# Side-chain choices in a minibinder against a DUF3455 domain-containing protein

A phenylalanine on one strand of the target, a DUF3455 domain-containing protein, offered a broad nonpolar face among threonines, tyrosines and a proline. A 63-residue minibinder was modelled against this surface.

Target sequence: MFPSRTSSLDVIRAMRPGVQRQIAYRAALACAVLMLPFAANAADVTPPSLVPTGAQPFAVTTATGVQMYACEFDSAHRLGWVFQRPNATLYDDAGQVSIQHGAGPSWEAADGSRIVGKVIAQAPSANANSIPQLLLETHSTAEGSLSGVRFVQRLDTAGGTPPSAPCAREHQAGSSPYFARYIFLK

Starting binder sequence: MSIKATAEPNPGSDTYTVIFRYEGKRYTQEMTEEEAEQMLEIAQQLDDNDRRQRRRAAGAAGQ

Folding the sequences together gives this model.
């Protein structure tokens, strides 16, 4: 797995003939090799399984926050971290706080609009050690700007997996920071 | 994907403000110290991987 890179900075230095040595041949031949910079798109835009039919993007946001976990017994009676809920802030394309993301999972806008979702598909993150990308189907629970949103995609996830420290006792709380983009579709 | 992140302690609190930069935009989130440290590590790894990939691509293409 290779993280997709979309660098905010792209600085290229042209070579110049130097006094002492500069060399840079190179590659002229290997230029054939041309590993052209496809690296710009190491991660695909959206996995096809996460693209709903008949809906189109209404809002694109960037999220930061935490995934919250609790230490609980699994069905084999072993203690482990169990996901509980997110707690994240989503920012619109102007960089302004737009939506709060919490249990349910739910999304609530500043005007009190609220939707709740259920995961209907998932795909691995392109980033190592990261929670999966998701497609959720949603419905409104309070009217406002999010009314009519039928799907939410969680994309470009980074982090958010259970805490690395071992889970030591039942009900112990843990949290893990994460980054993601959330796309809301109507 | 490249995210730049830094963290600053909040006066009078045991929390930190983590500042993220992504695609030319700036975002912030209040976190505990442990959460901030983890997020900075995540961002650093993403940035290192992105930078490494760009160096390989640039070297091969002659920049």
């Amino acid at each position: 797995m290779f993280p997709s890179r979309t660098s905010s900075l792209d600085v290229i230095r042209a070579m110049r003939p130097g006094v002492q040595r500069q060399i840079a041949y190179r590659a002229a031949l290997a230029c054939a090799v041309l590993m052209l910079p496809f690296a710009a798109n190491a991660a695909d835009v959206t996995p096809p399984s996460l693209v709903p039919t008949g809906a189109q993007p209404f809002a694109v946001t960037t999220a930061t926050g935490v995934q919250m976990y609790a230490c609980e017994f699994d069905s084999a009676h072993r203690l482990g971290w169990v996901f509980q809920r997110p707690n994240a802030t989503l920012y619109d394309d102007a960089g302004q706080v737009s939506i709060q993301h919490g249990a349910g999972p739910s999304w609530e806008a500043a005007d009190g609009s609220r939707i709740v979702g259920k995961v209907i598909a998932q795909a691995p993150s392109a980033n190592a050690n990261s929670i999966p990308q998701l497609l959720l189907e949603t419905h409104s629970t309070a009217e406002g700007s999010l009314s009519g949103v039928r799907f939410v995609q969680r994309l470009d996830t980074a982090g958010g997996t259970p805490p690395s420290a071992p889970c030591a006792r039942e009900h112990q709380a843990g949290s893990s920071p994460y980054f993601a983009r959330y796309i809301f579709l109507k | 994907m490249s995210i730049k992140a830094t963290a600053e302690p909040n006066p009078g609190s045991d929390t930190y403000t983590v500042i993220f930069r992504y695609e030319g935009k700036r975002y912030t989130q209040e976190m505990t110290e442990e959460e901030a440290e983890q997020m900075l590590e995540i961002a650093q790894q993403l940035d290192d991987n992105d930078r490494r990939q760009r160096r390989r691509a640039a070297g091969a293409a002659g920049q």

All structures and binding effects described here were inferred by computation rather than observed. Each variant was compared with the template, the best design up to that point, beginning with the starting binder.

## Y22R

Tyr22, on the binder's second strand, lay against the target's Thr62 and Phe179. Should Y22R be adopted, the prediction ran, the target would be held about equally tightly. The arginine kept the Phe179 contact and formed a salt bridge with target Asp156, but it also approached target Arg181, so attraction and repulsion may have cancelled. The template kept its tyrosine.

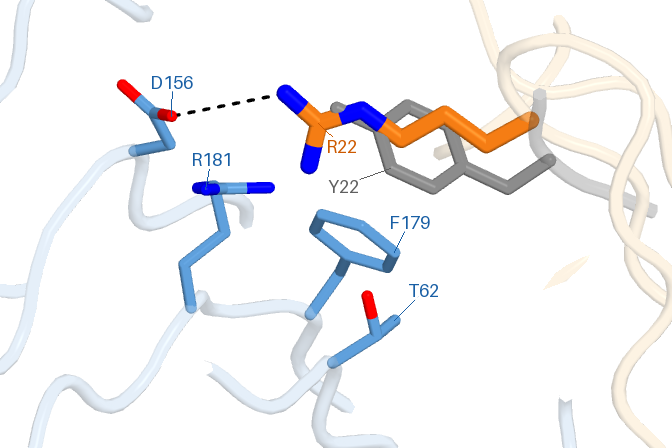
Y22R is shown with the old side chain in gray, the new one in orange, and target Thr62, Asp156, Phe179 and Arg181 in blue. Here and below, any dashes link polar atoms that lie close in one sampled model; the text goes by what most predictions agree on, which may be fewer bonds.

## Q53D

Gln53, in the binder's helix, had no lasting contact with the target. In the calculations, Q53D appeared to be neutral for binding. The aspartate found no steady partner either and was not retained.

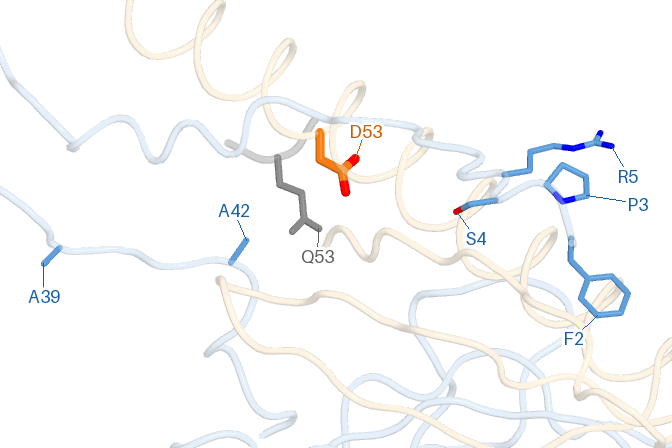
Q53D is shown with target residues including Phe2, Pro3, Ser4 and Arg5.

## E23T and I42Q

Binder loop residue Glu23 made no stable contact, whereas Ile42 in the helix rested on target Ala158 and Gly159. Predicted affinity after E23T and I42Q stood far below that of the template, and both were discarded. The variant could not be placed reliably on the target. A polar amide at a nonpolar contact was the likelier cause, although neither mutation was tested alone.

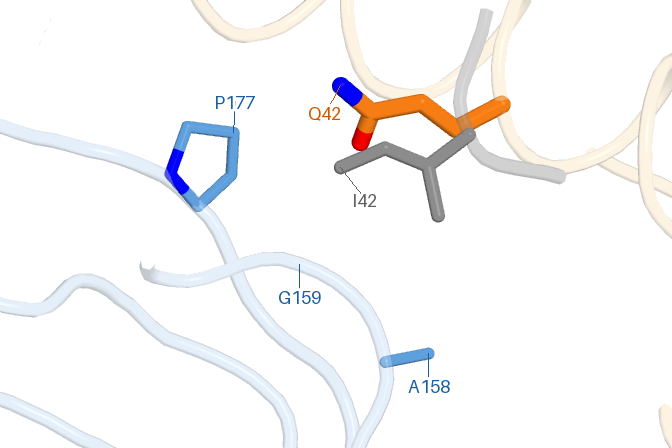
I42Q is overlaid on the template's pose, beside target Ala158, Gly159 and Pro177.

## R26E

Arg26, on the binder's third strand, only grazed target Gly95. Given R26E, modelled binding stayed about level. Glutamate made the same marginal contact, suggesting that charge mattered little here, and arginine remained.

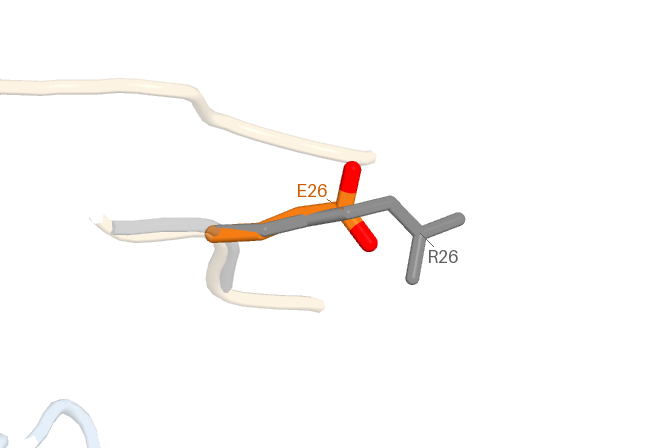
R26E is shown with the previous binder superimposed on the new pose.

## Y22I

This mutation replaced the binder ring that met target Thr62 and Phe179. Engineered into the template, Y22I loosened predicted binding and was rejected. The binder took up a different pose, in which isoleucine touched Phe179 but not Thr62. Since the long arginine had been tolerated, the position may have needed reach more than aromaticity.

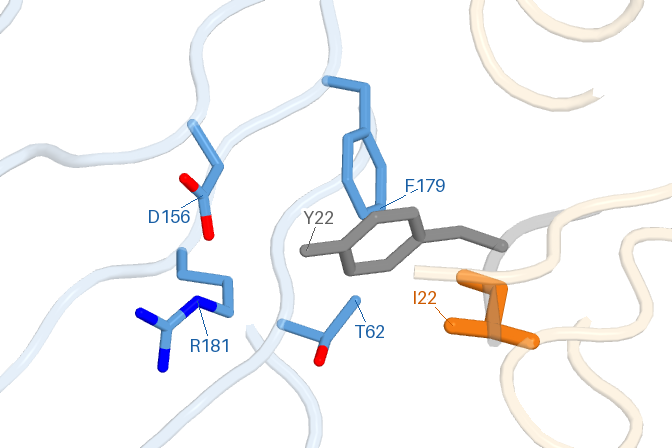
Y22I is shown with target Thr62, Asp156, Phe179 and Arg181.

## S2L

Ser2, in the binder's opening loop, lacked a regular partner on the target. S2L left computed binding essentially unchanged. Leucine apparently found no surface to bury itself against, and serine was kept.

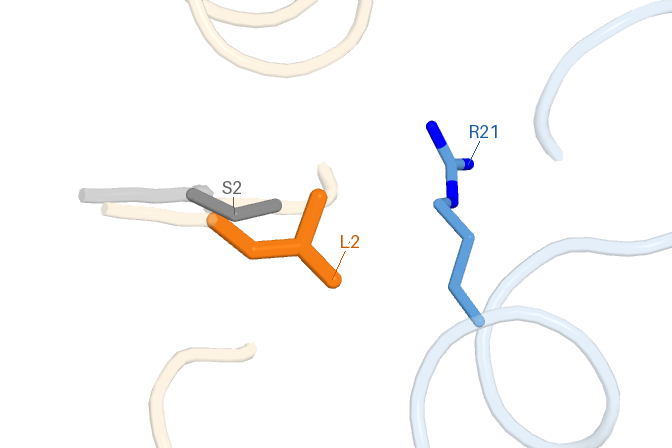
S2L is shown with target Arg21, the previous binder overlaid on the new pose.

## D50E

Asp50 in the binder's helix made no persistent contact. With D50E in place, the target was expected to be held about as tightly as before. The pose was different, yet the longer acid still engaged nothing consistently, and the template stood.

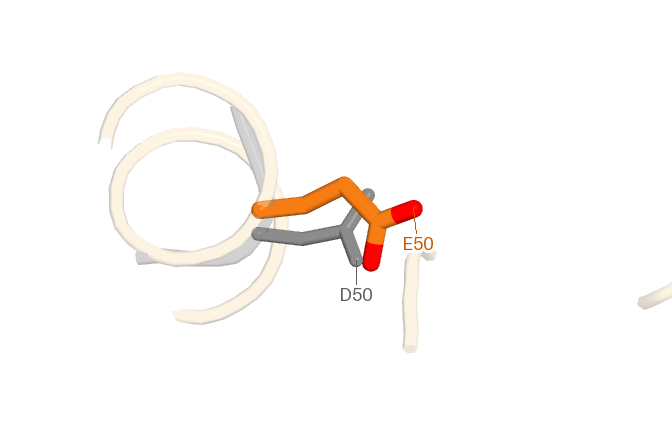
D50E is shown with the previous binder fitted onto the new pose.

## Q53M

The binder's unengaged Gln53 was next exchanged for methionine. According to the modelling, Q53M appeared neutral for binding. Like aspartate, the nonpolar side chain gained no steady contact, which probably explained the indifference. It was set aside.

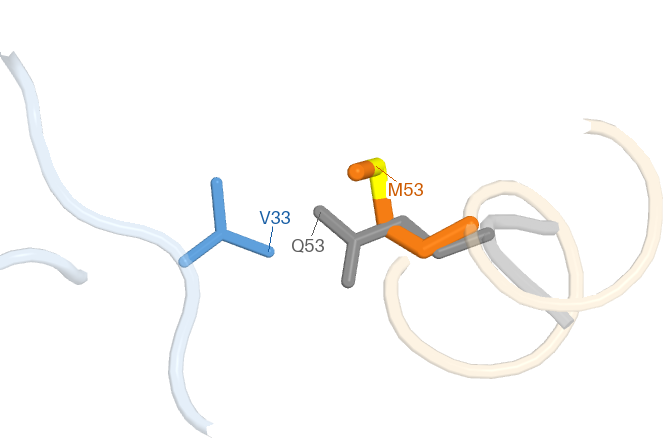
Q53M is shown with target Val33, the previous binder overlaid on the new pose.

## Q63E

Gln63, at the binder's C terminus, had no settled contact. Computed affinity after Q63E stood roughly level with that of the template, which was retained. The glutamate also stayed free, while binder Glu35 gained packing against target Ser175 without evident benefit.

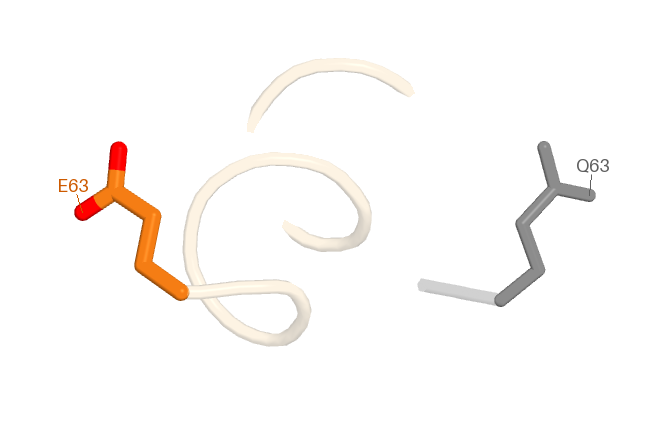
Q63E is shown with the previous binder superimposed on the new pose.

## M31F

Met31, on the binder's third strand, scarcely reached target Pro177. Given M31F, predicted binding rose. The phenylalanine lay against target Gly65, Val66 and Pro177. Glycine leaves its backbone accessible and proline pairs well with aromatic faces, so the rigid ring probably covered a patch that methionine had left open. M31F entered the template.

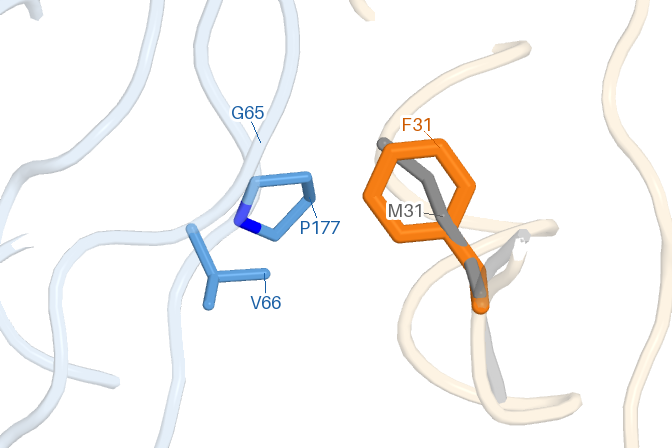
M31F is shown with target Gly65, Val66 and Pro177.

## I42M

In the new template, Ile42 contacted target Ala158, Gly159 and Pro177. Introduced there, I42M roughly preserved modelled binding. Methionine kept only the Ala158 contact, suggesting that nonpolar character mattered more than exact fit. Isoleucine stayed.

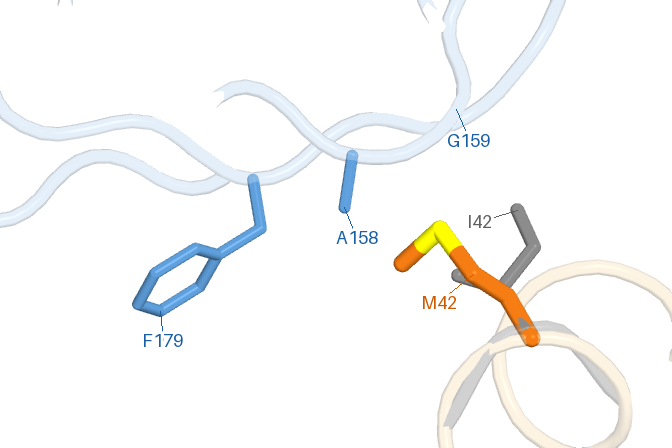
I42M is shown with target Ala158, Gly159 and Phe179, the previous binder overlaid on the new pose.

## M39I

Met39 in the binder's helix sat against target Pro177 and Tyr178. M39I left predicted binding much the same. Isoleucine held both contacts and added target Phe179, but one hydrophobic side chain seemed to serve as well as the other, and methionine was kept.

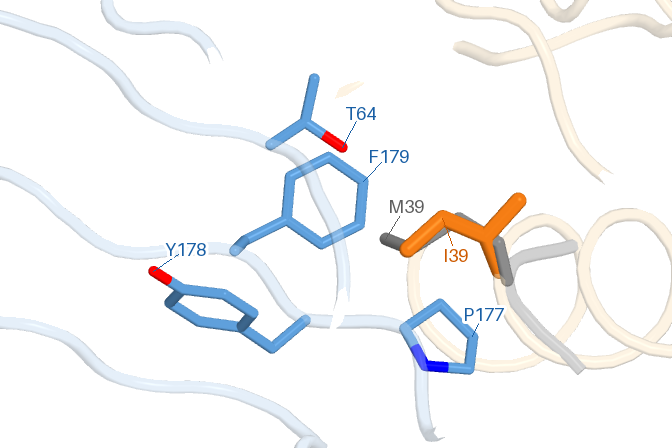
M39I is shown with target Thr64, Pro177, Tyr178 and Phe179.

## R26S

Binder Arg26, still just brushing target Gly95, was shortened to serine. Were R26S adopted, the model indicated, the target would be held about equally tightly. Serine also skimmed Gly95, and binder Tyr22 gained contact with target Arg181. The side chain at position 26 again seemed dispensable, and the template was unchanged.

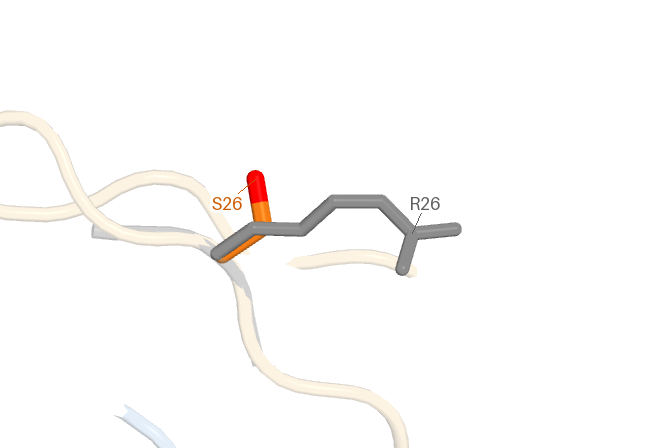
R26S is shown with the previous binder fitted onto the new pose.

## M39N and A61E

Within the binder's helix, Met39 covered target Pro177 and Tyr178, while Ala61 had no regular contact. In the calculations, M39N with A61E appeared to compromise binding severely, and neither was kept. No dependable pose emerged. Asparagine plausibly removed nonpolar packing that methionine and isoleucine both supplied, although a contribution from A61E could not be excluded.

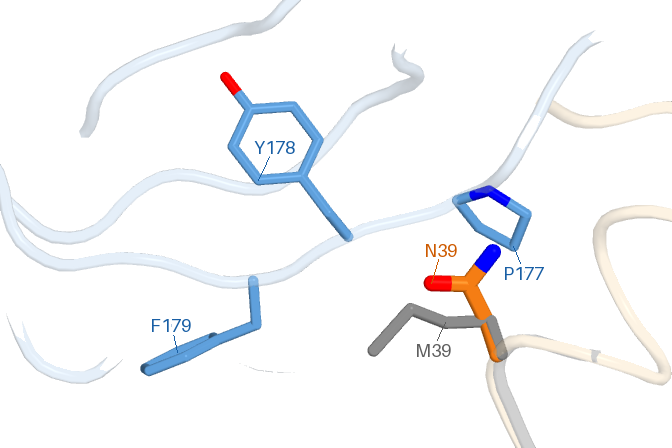
M39N is overlaid on the template's pose, beside target Pro177, Tyr178 and Phe179.

## I3L and Y27L

Binder loop residue Ile3 touched target Phe179, and Tyr27 on the third strand met target Thr62 and Tyr91. Predicted affinity after I3L and Y27L stood far above that of the template, and both were carried forward.

Each leucine kept its predecessor's partners. As the pose adjusted, binder Tyr22 regained contact with target Thr62, and binder Lys25 reached target Gly95. A smaller residue at position 27 may have let the strands settle together, but the contacts did not fully explain so large a gain, and neither mutation could be credited alone.

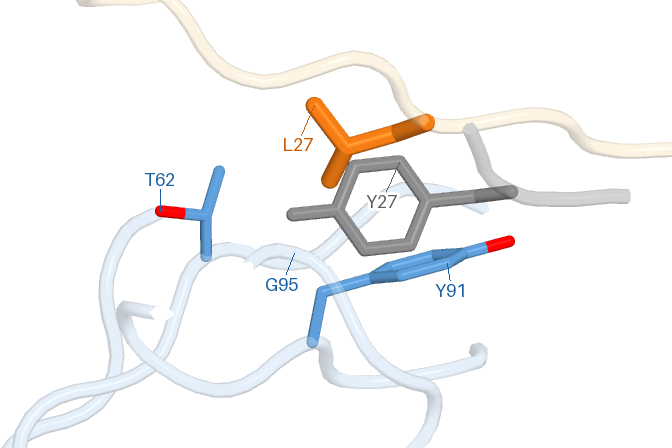
Y27L is shown with target Thr62, Tyr91 and Gly95.

## Y16H

Tyr16, on the binder's second strand, did not steadily engage the target. Given Y16H, computed binding stayed about level. Histidine was equally uninvolved, as might be expected outside the interface, and was not adopted.

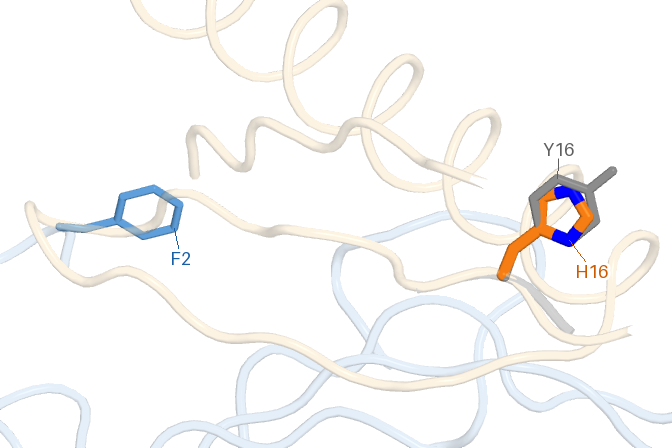
Y16H is shown with target Phe2.

## F20L

Phe20, on the same binder strand, pressed on target Thr64. Built into the template, F20L tightened predicted binding and was retained. Leucine kept the Thr64 contact, and binder Leu27 now also reached target Ala63 and Thr64, although binder Lys25 lost its packing against Gly95. Removing the bulky ring probably let the neighboring leucine lie closer along the target strand.

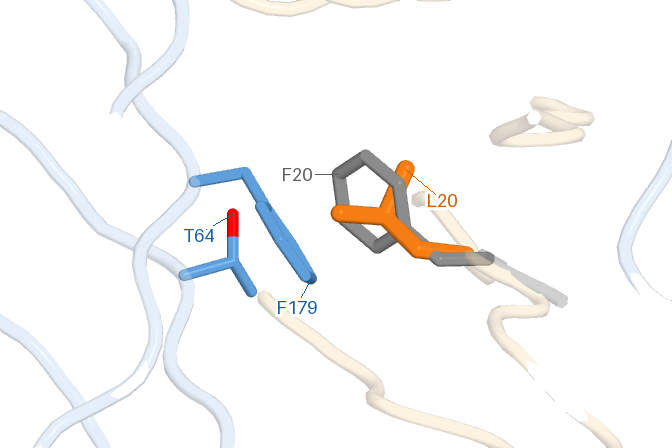
F20L is shown with target Thr64 and Phe179, the previous binder overlaid on the new pose.

## L27I and D47N

Binder Leu27 by now contacted target Thr62, Ala63, Thr64, Tyr91 and Phe179, while Asp47 in the helix only grazed target Ser7. Together, L27I and D47N left modelled binding about unchanged, and neither was kept. Isoleucine retained the same partners, and Asn47 had no steady one. Binder Thr28 gained a hydrogen bond to target Tyr91, perhaps offset as binder Gln29 and Glu35 lost their packing against target Gly65 and Pro177, respectively.

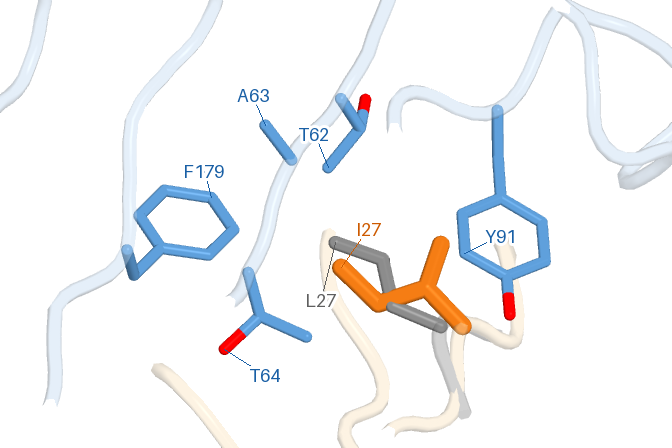
L27I is shown with target Thr62, Ala63, Thr64, Tyr91 and Phe179, the previous binder overlaid on the new pose.

## The complex and its interface

The best design overall carried I3L, F20L, Y27L and M31F. Its interface was modelled with confidence, and its predicted binding ranked far above that of the starting binder.

Final binder sequence: MSLKATAEPNPGSDTYTVILRYEGKRLTQEFTEEEAEQMLEIAQQLDDNDRRQRRRAAGAAGQ

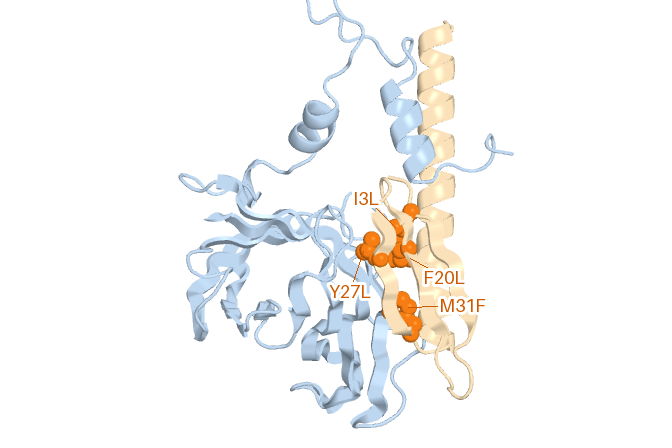
The whole final complex is shown with the target in pale blue, the binder in pale orange, and the side chains that differ from the start as orange spheres.

The predictions favored a nonpolar binder face sized to fit the target's strands. That meant an aromatic ring at binder position 31, over target Gly65, Val66 and Pro177, but the smaller leucine at position 20, against target Thr64. Leucines at binder positions 3 and 27 were favored as a pair around target Phe179 and Tyr91, and isoleucine appeared acceptable at 27. Position 22 suited a long side chain, tyrosine or arginine, while methionine or isoleucine served at helix positions 39 and 42, near target Pro177 and Ala158.

Hydrogen bonds bordered this face, joining the binder's Thr28 backbone, Gln29 and Glu35 to target Tyr91, Thr89 and Ser175, respectively, although no variant tested those binder residues. Changes at peripheral binder positions such as 2, 16, 26, 50, 53 and 63 made little predicted difference. The predictions argued against shortening position 22 to isoleucine and, on the less certain evidence of paired mutations, against polar amides at positions 39 and 42.